# A minibinder at the strand and helices of an HrcA domain protein

The starting design is a 93-residue minibinder that lays its third strand alongside a strand of the target and rests two helices against the target's helical surface. The target is a winged helix-turn-helix transcription repressor HrcA DNA-binding domain-containing protein from a Candidatus Bathyarchaeota archaeon, possibly represented here by a single domain. All structures and binding outcomes are computed predictions, with nothing measured experimentally.

Target sequence: MKAKIRLHVEYENLKESFEGDVDEVLKALIQFLYRVHPYVEAVSKLIWTPDLRQLMEKIPEYCKLTPEGDFILIKSPPSSEQSILLILALAYLSHKLGKRSDEFVASQEISKTINKAEKTVRNILTELTKVNAVERVDKGRYKITSYGLRKVEEIMAE

Starting design: SARRRAIAGRLRLSVNLGGSPKPLFRMTVPVESDDPAAAERVIAFFILVRIEILETLAEVARLRGDDEKARRYLEEYDETRRLLAEFLREIAQ

In silico complex, binder last:
């Protein structure tokens, strides 16, 4: 039996409580927000957001961040493209967890982590940028997009 | 700040996420479980959910032209990220 939880929320003078397992409570919370603030739903429909629980639980099976801030691949996916997406997804999650100052990763760091020539890595990053899985934020630094995070979820589901 | 309590042999965790006296979006997640590690993962997950909600609310406020409310949501966002990092360190010891 999964743990039973109770979530108490106070928002804009409203107080609500939700009970159930994690999935039931999360769904109820999101439905509450959409009801009291319809503009939130409109914004959310334009932005795809992956299941954060799946990311938090599954990314460590594939790659980790050392205490020194280096990336390590634990479980090699079939391609360099997939490895690059996993590294960028880890940077994204690490930033949300407060373990990195930002979600950006240099192509040099990726090259070192996957042991591929930096030119090869940059070529793959260029192709990923063309399909909107990755975004170039400045010279030599990249971040994952919401679409890229969806592709990572597909990688981890296989 | 996150606090950990044992009541009648059950672990109860709750998170008070207010750096400010009146947070715009308050969440409290009491969890009772025989498995402390599972309870801690649930708490960490809901802290992360709060981080995502605050980011969304800040963007909504910005698009509606309410820059002051957007700034307040972003302050709570940053505070919550720091709280999550502290919580993860505490449970990793």
């Amino acid at each position: 039996m999964k743990a039973k939880i109770r979530l108490h929320v106070e928002y804009e003078n409203l107080k609500e409580s939700f009970e159930g397992d994690v999935d039931e409570v999360l769904k109820a919370l999101i439905q509450f927000l959409y009801r009291v603030h319809p503009y939130v739903e409109a914004v959310s429909k334009l932005i795809w957001t992956p299941d954060l629980r799946q990311l938090m639980e599954k990314i460590p099976e594939y790659c980790k961040l050392t205490p020194e801030g280096d990336f390590i691949l634990i479980k090699s996916p079939p391609s360099s493209e997939q490895s690059i997406l996993l590294i960028l997804a880890l940077a994204y999650l690490s930033h949300k967890l407060g373990k990195r100052s930002d979600e950006f990763v240099a192509s040099q760091e990726i090259s070192k982590t996957i042991n591929k020539a930096e030119k090869t890595v940059r070529n793959i990053l260029t192709e990923l940028t063309k399909v909107n899985a990755v975004e170039r934020v400045d010279k030599g630094r990249y971040k994952i997009t919401s679409y890229g995070l969806r592709k990572v979820e597909e990688i981890m589901a296989e | 700040s996150a606090r950990r309590r044992a009541i009648a042999g059950r672990l109860r965790l709750s998170v008070n996420l207010g750096g400010s006296p009146k947070p715009l979006f308050r969440m409290t997640v009491p969890v009772e479980s025989d498995d402390p590690a599972a309870a801690e993962r649930v708490i960490a997950f809901f802290i992360l959910v709060r981080i995502e909600i605050l980011e969304t609310l800040a963007e909504v406020a910005r698009l509606r032209g309410d820059d002051e409310k957007a700034r307040r949501y972003l302050e709570e966002y940053d505070e919550t990220r720091r709280l999550l990092a502290e919580f993860l360190r505490e449970i990793a010891q």

Binder Arg26 and Thr28 pair through their backbones with target Glu10 and His8. In the binder's first helix, Phe45, Phe46, Val49 and Ile53 cover a hydrophobic target surface that includes Val22, Leu26 and Leu33, while the second helix meets target His95 through Gly98. Each trial applies replacements to the working design, the best so far, and is judged against it.

## The paired strand and neighboring helices

Trial 1, M27Q+R64E+L84I, is predicted to be very harmful. In the working design, binder Met27 lies against target Leu7, Arg64 against target Tyr39, and Leu84 against target Leu97. The variant has no reliable placement. A polar glutamine may suit Leu7 poorly, but the replacements cannot be judged separately.

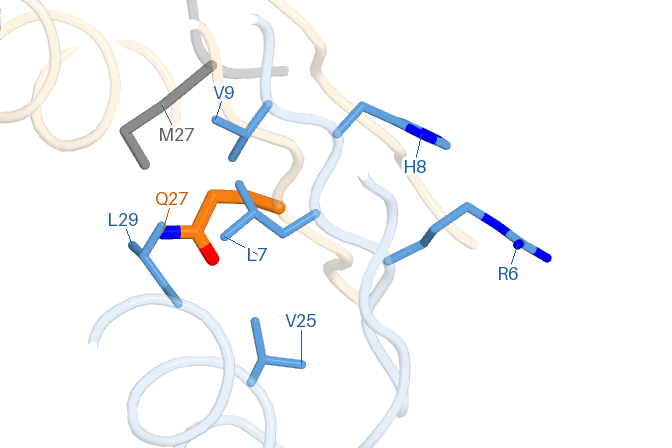
M27Q overlaid on the earlier pose near target Leu7, Val9 and Leu29, with the old side chain gray, the new one orange and target residues blue. In every panel, a dashed line is a polar contact in that particular model; a bond that most other predictions lack is treated as absent in the text.

With F25V+M27Q in trial 2, predicted binding is much weaker. Binder Phe25 normally nestles among target Val9, Tyr11 and Leu33, and the variant again lacks a dependable pose. The recurrence of M27Q casts suspicion on the glutamine, although valine also offers less hydrophobic surface than phenylalanine.

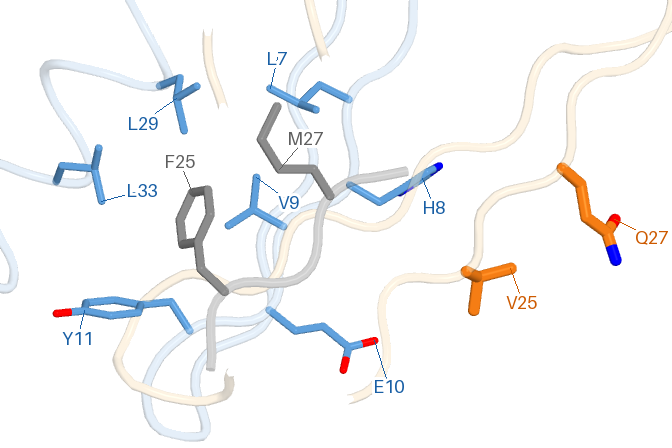
F25V+M27Q overlaid on the earlier pose, with target Leu7, Val9, Tyr11 and Leu33.

Trial 3 makes T28P+F45Q, which is computed to be strongly unfavorable. No convincing complex emerges. Proline has no amide hydrogen and could disrupt the pairing with target His8, while glutamine removes a ring lodged among target Val22, Leu26, Leu52, Arg53 and Met56.

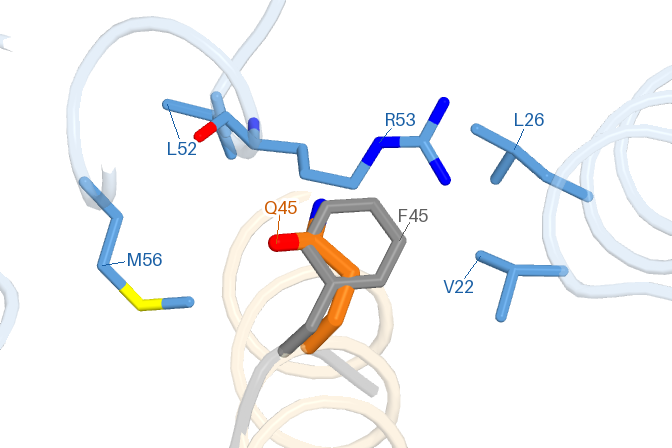
F45Q overlaid on the earlier pose, among target Val22, Leu26, Leu52, Arg53 and Met56.

In trial 4, R26S+F46V greatly weakens predicted binding and leaves the pose uncertain. Serine cannot reproduce the salt bridge from binder Arg26 to target Glu10. Valine probably underfills the space that binder Phe46 occupies against target Ile5, Val22 and Val25. Either loss could matter.

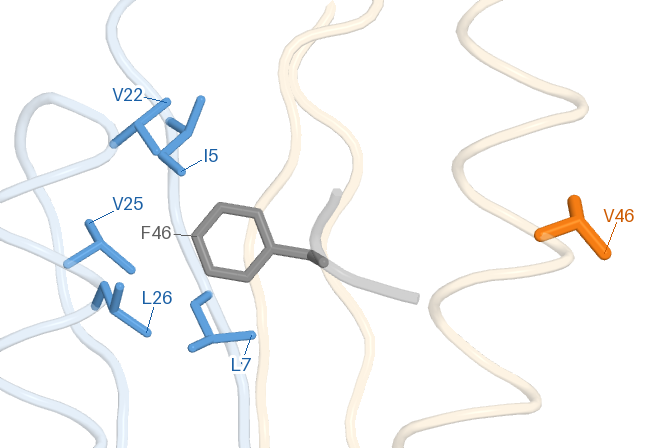
F46V overlaid on the earlier pose, near target Ile5, Val22 and Val25.

L24Y+V31Y+A85L, in trial 5, is predicted to be very harmful. Beforehand, binder Leu24 only grazes target Glu10 through Glu12, Val31 rests on target Ile5, and Ala85 sits against target Gly98. Larger side chains may crowd these sites, but there is no trustworthy pose to show where.

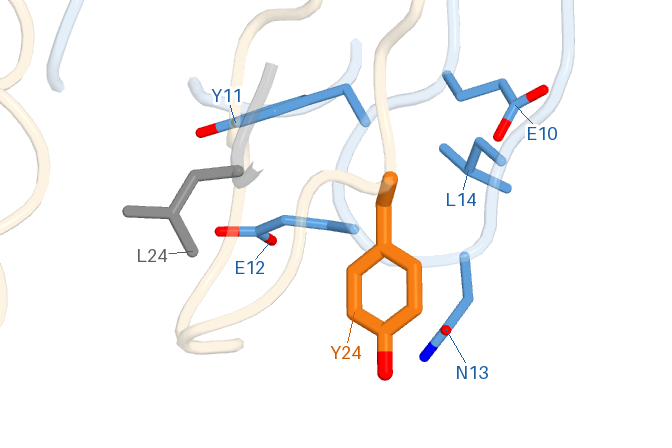
L24Y overlaid on the earlier pose, beside target Glu10, Tyr11 and Glu12.

Trial 6 introduces E32M+F46Y+R81Q, and predicted binding is far weaker. In the working design, binder Glu32 merely brushes target Lys4, whereas binder Arg81 hydrogen-bonds to target His95. Glutamine may fall short of that partner, and tyrosine brings a hydroxyl into the nonpolar surroundings of binder position 46. Both explanations are tentative, since the variant's placement is unresolved.

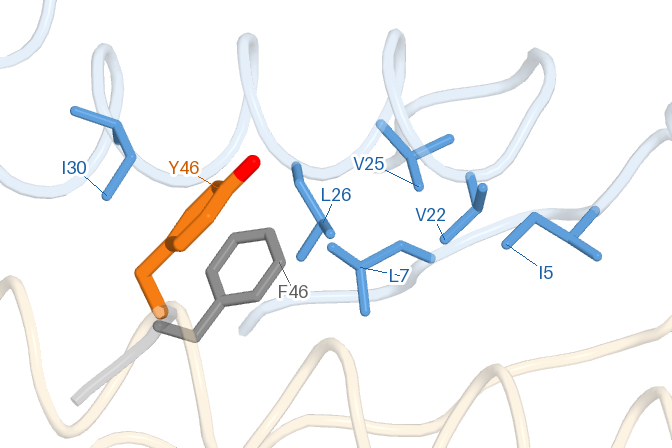
F46Y with target Ile5, Leu7, Val22, Val25 and Leu26.

For trial 7, L57M+A85W is computed to be highly unfavorable. Binder Leu57 contacts target Tyr11 before the change, and no reliable pose remains after it. As in trial 5, a bulky residue replaces the alanine facing target Gly98, which suggests limited room without proving it.

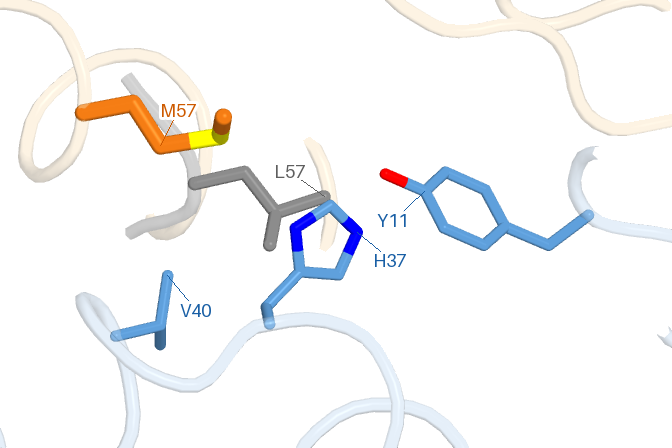
L57M with target Tyr11, His37 and Val40.

## The first helix and the strand register

Trial 8, T28S+P30R+F45E, is predicted to be helpful, and this variant becomes the working design. Binder Glu45 keeps the contact that phenylalanine had with target Leu26, reaches Ile30 and forms a salt bridge with Arg53. The strand register, meaning which residues pair across the interface, slips by two: binder Arg26 now pairs with target Glu12, Ser28 with target Glu10, and Arg30 with target His8.

Charge complementarity may contribute, as may the backbone hydrogen-bond donor gained by removing proline. The ring at binder position 45 is evidently dispensable in this setting, so its loss alone need not explain trial 3.

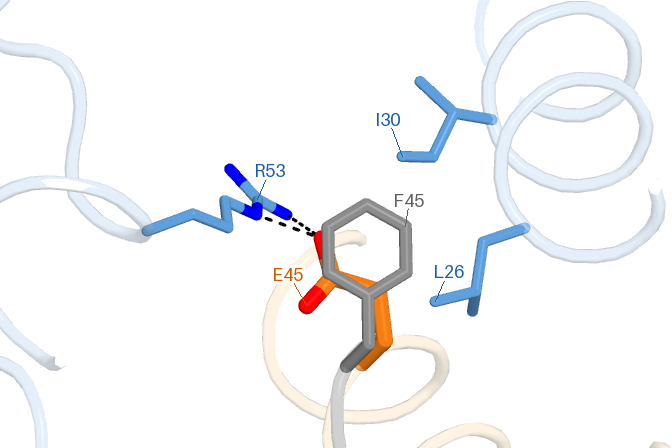
F45E with target Leu26, Ile30 and Arg53, the old binder overlaid on the new pose.

Predicted binding is much weaker with S33E+I53Y+A85M in trial 9. Binder position 33 moves from target Ile5 to Ala3, and position 85 from target Gly98 to Lys99. Binder Tyr53 hydrogen-bonds to the backbone of target Leu33 but loses the isoleucine's contact with His37. The pose shifts, returning binder Arg26 to target Glu10. Added bulk may displace the helices, and position 85 is again among the enlarged sites.

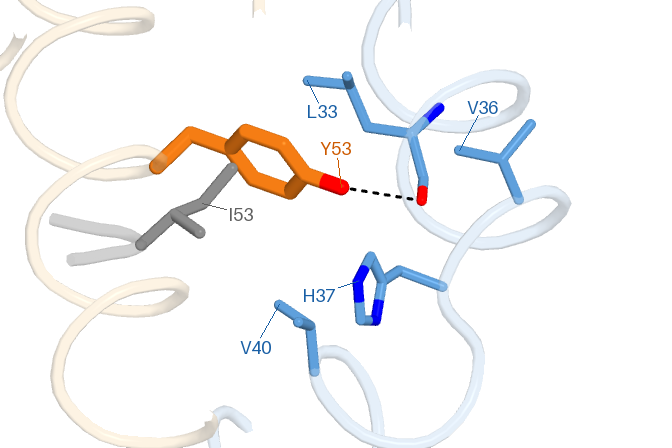
I53Y with target Leu33, Val36, His37 and Val40.

In trial 10, A38S+V49T is computed to be favorable, and both replacements are carried forward. Binder Ser38 gives up the alanine's contacts with target Ile5 and Val22. Where binder Val49 lay against target Leu33 and Tyr34, Thr49 meets Leu26 and hydrogen-bonds to Arg53. Threonine's methyl and hydroxyl plausibly suit this boundary between nonpolar and charged surface.

The pose moves as well, restoring the pairing of binder Arg26 with target Glu10. Because trial 9 does the same, that pairing alone cannot account for the gain.

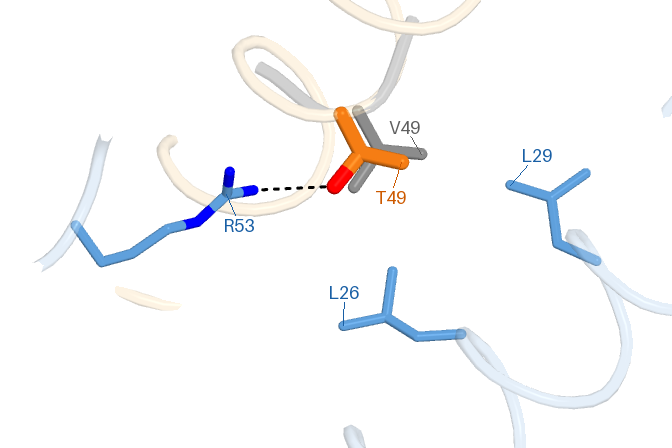
V49T with target Leu26, Leu29 and Arg53, the old binder overlaid on the new pose.

## The loop and the charged rim

Trial 11 makes L24Y+E59D, and predicted binding is weaker. Binder Tyr24 turns a glancing contact into a backbone hydrogen bond with target Glu12, while the shorter Asp59 loses a marginal contact with target Ile47. These changes do not readily explain the decline.

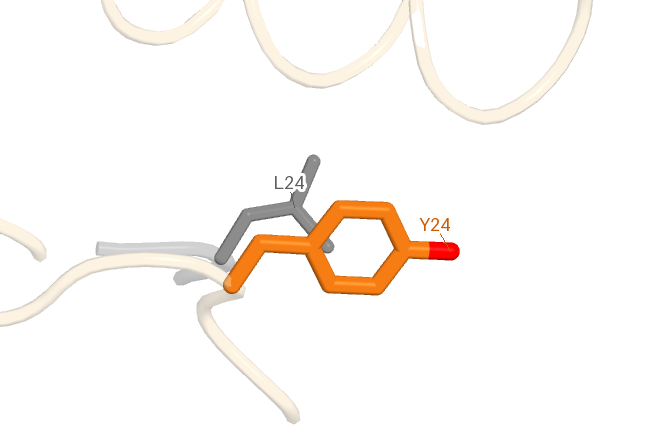
L24Y, with no target residue near enough to be drawn.

S28I+E52Q, in trial 12, is predicted to be harmful. Binder Ile28 retains the backbone pairing with target His8 and adds packing against it. Binder Gln52 still touches target Leu52 but loses the salt bridge to Arg53, which also parts from binder Leu48 and Thr49. Loosening this network probably outweighs the added strand contact.

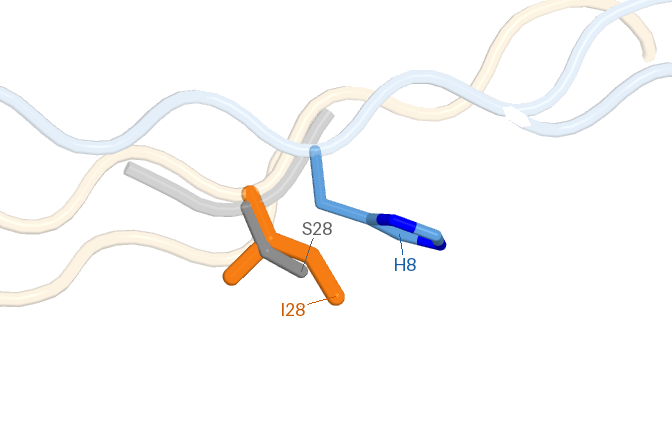
S28I beside target His8.

With F25V+T56Q in trial 13, predicted binding is stronger, and the working design takes both replacements. Binder Val25 stays on target Tyr11 but releases Val9. Binder Gln56 skims target Val40 and Ser44, as threonine did, and now also Leu33. Elsewhere, binder Leu57 gains contact with target Leu33, and Leu63 with target Val43, so the benefit may come from a better-seated helix. That F25V is accommodated here points further toward M27Q in trial 2, although the background differs.

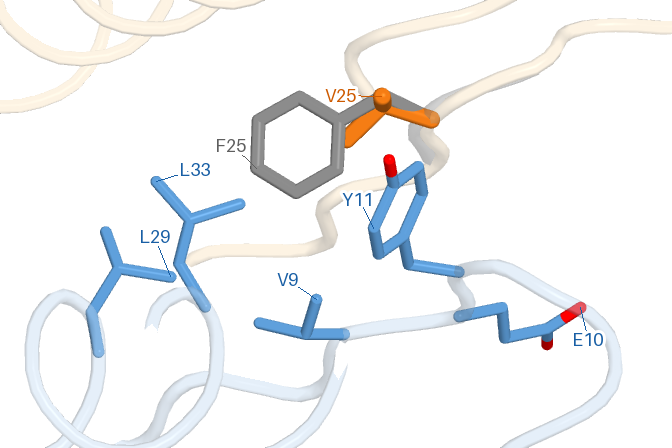
F25V with target Val9, Tyr11, Leu29 and Leu33.

Trial 14, L48M+E59S+Y77L, is computed to be strongly unfavorable. Binder Met48 keeps target Arg53 but trades Leu52 for Met56, and Ser59 loses the faint contact with target Ile47. Binder Leu77 cannot make the tyrosine's hydrogen bond to target Lys96. Binder Arg81 also leaves target His95 and sits near the like charge of Lys96, while binder Leu57 comes off target Leu33. Poorer anchoring of the second helix is a plausible cause, though no replacement is isolated.

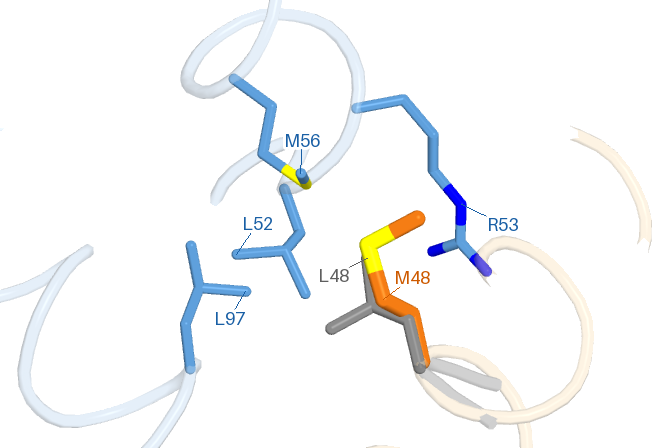
L48M with target Leu52, Arg53, Met56 and Leu97.

In trial 15, S38A+E52Q weakens predicted binding. Binder Ala38 regains target Ile5, but Gln52 again forfeits the salt bridge to target Arg53. The pose shifts, carrying binder Arg26 from target Glu10 to Glu12. Together with trial 12, this suggests that the charge at binder position 52 matters, although E52Q is never tested alone.

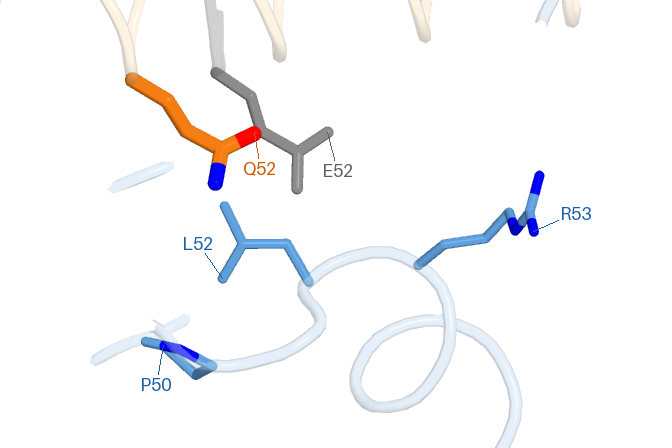
E52Q with target Pro50, Leu52 and Arg53.

## The interface as a whole

The best design overall is the one from trial 13. It carries F25V+T28S+P30R+A38S+F45E+V49T+T56Q, its interface is modelled with confidence, and its predicted binding is much stronger than that of the starting design.

Final design: SARRRAIAGRLRLSVNLGGSPKPLVRMSVRVESDDPASAERVIAEFILTRIEILEQLAEVARLRGDDEKARRYLEEYDETRRLLAEFLREIAQ

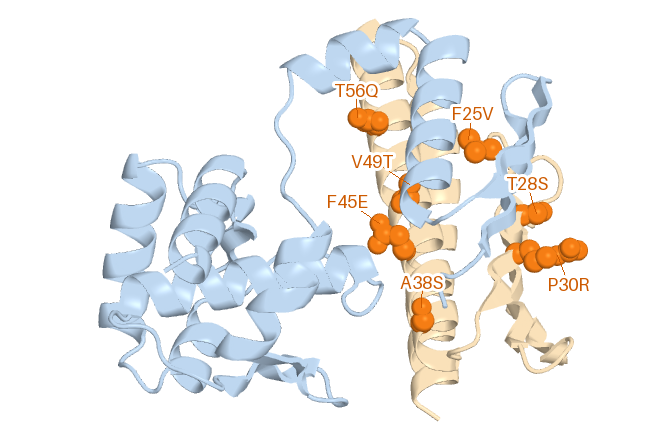
The final complex, with the target pale blue, the binder pale orange and side chains that differ from the start as orange spheres.

Since replacements always come in groups, the preferences of individual positions remain inferences. The predictions favor a binder strand whose backbone is free to pair, with positions 26, 28, 30 and 32 facing target Glu10, His8, Arg6 and Lys4, and with Arg26 adding a salt bridge. Beside it they favor nonpolar binder side chains: Met27 on target Leu7, Val31 and Phe46 on target Ile5, and Ile53 and Leu57 on target Leu33. Valine suffices at binder position 25 against target Tyr11, at least alongside Gln56.

Around target Arg53, the predictions favor polar partners, namely acidic side chains at binder positions 45 and 52 and a small hydroxyl-bearing one at 49. On the second helix, they favor hydrogen bonds from Tyr77 and Arg81 to target Lys96 and His95, and a small residue at 85 against target Gly98. They weigh against combinations that put proline at binder position 28, make 27 polar, shrink Phe46 or give it a hydroxyl, neutralize Glu52, remove Tyr77 or add bulk at 85.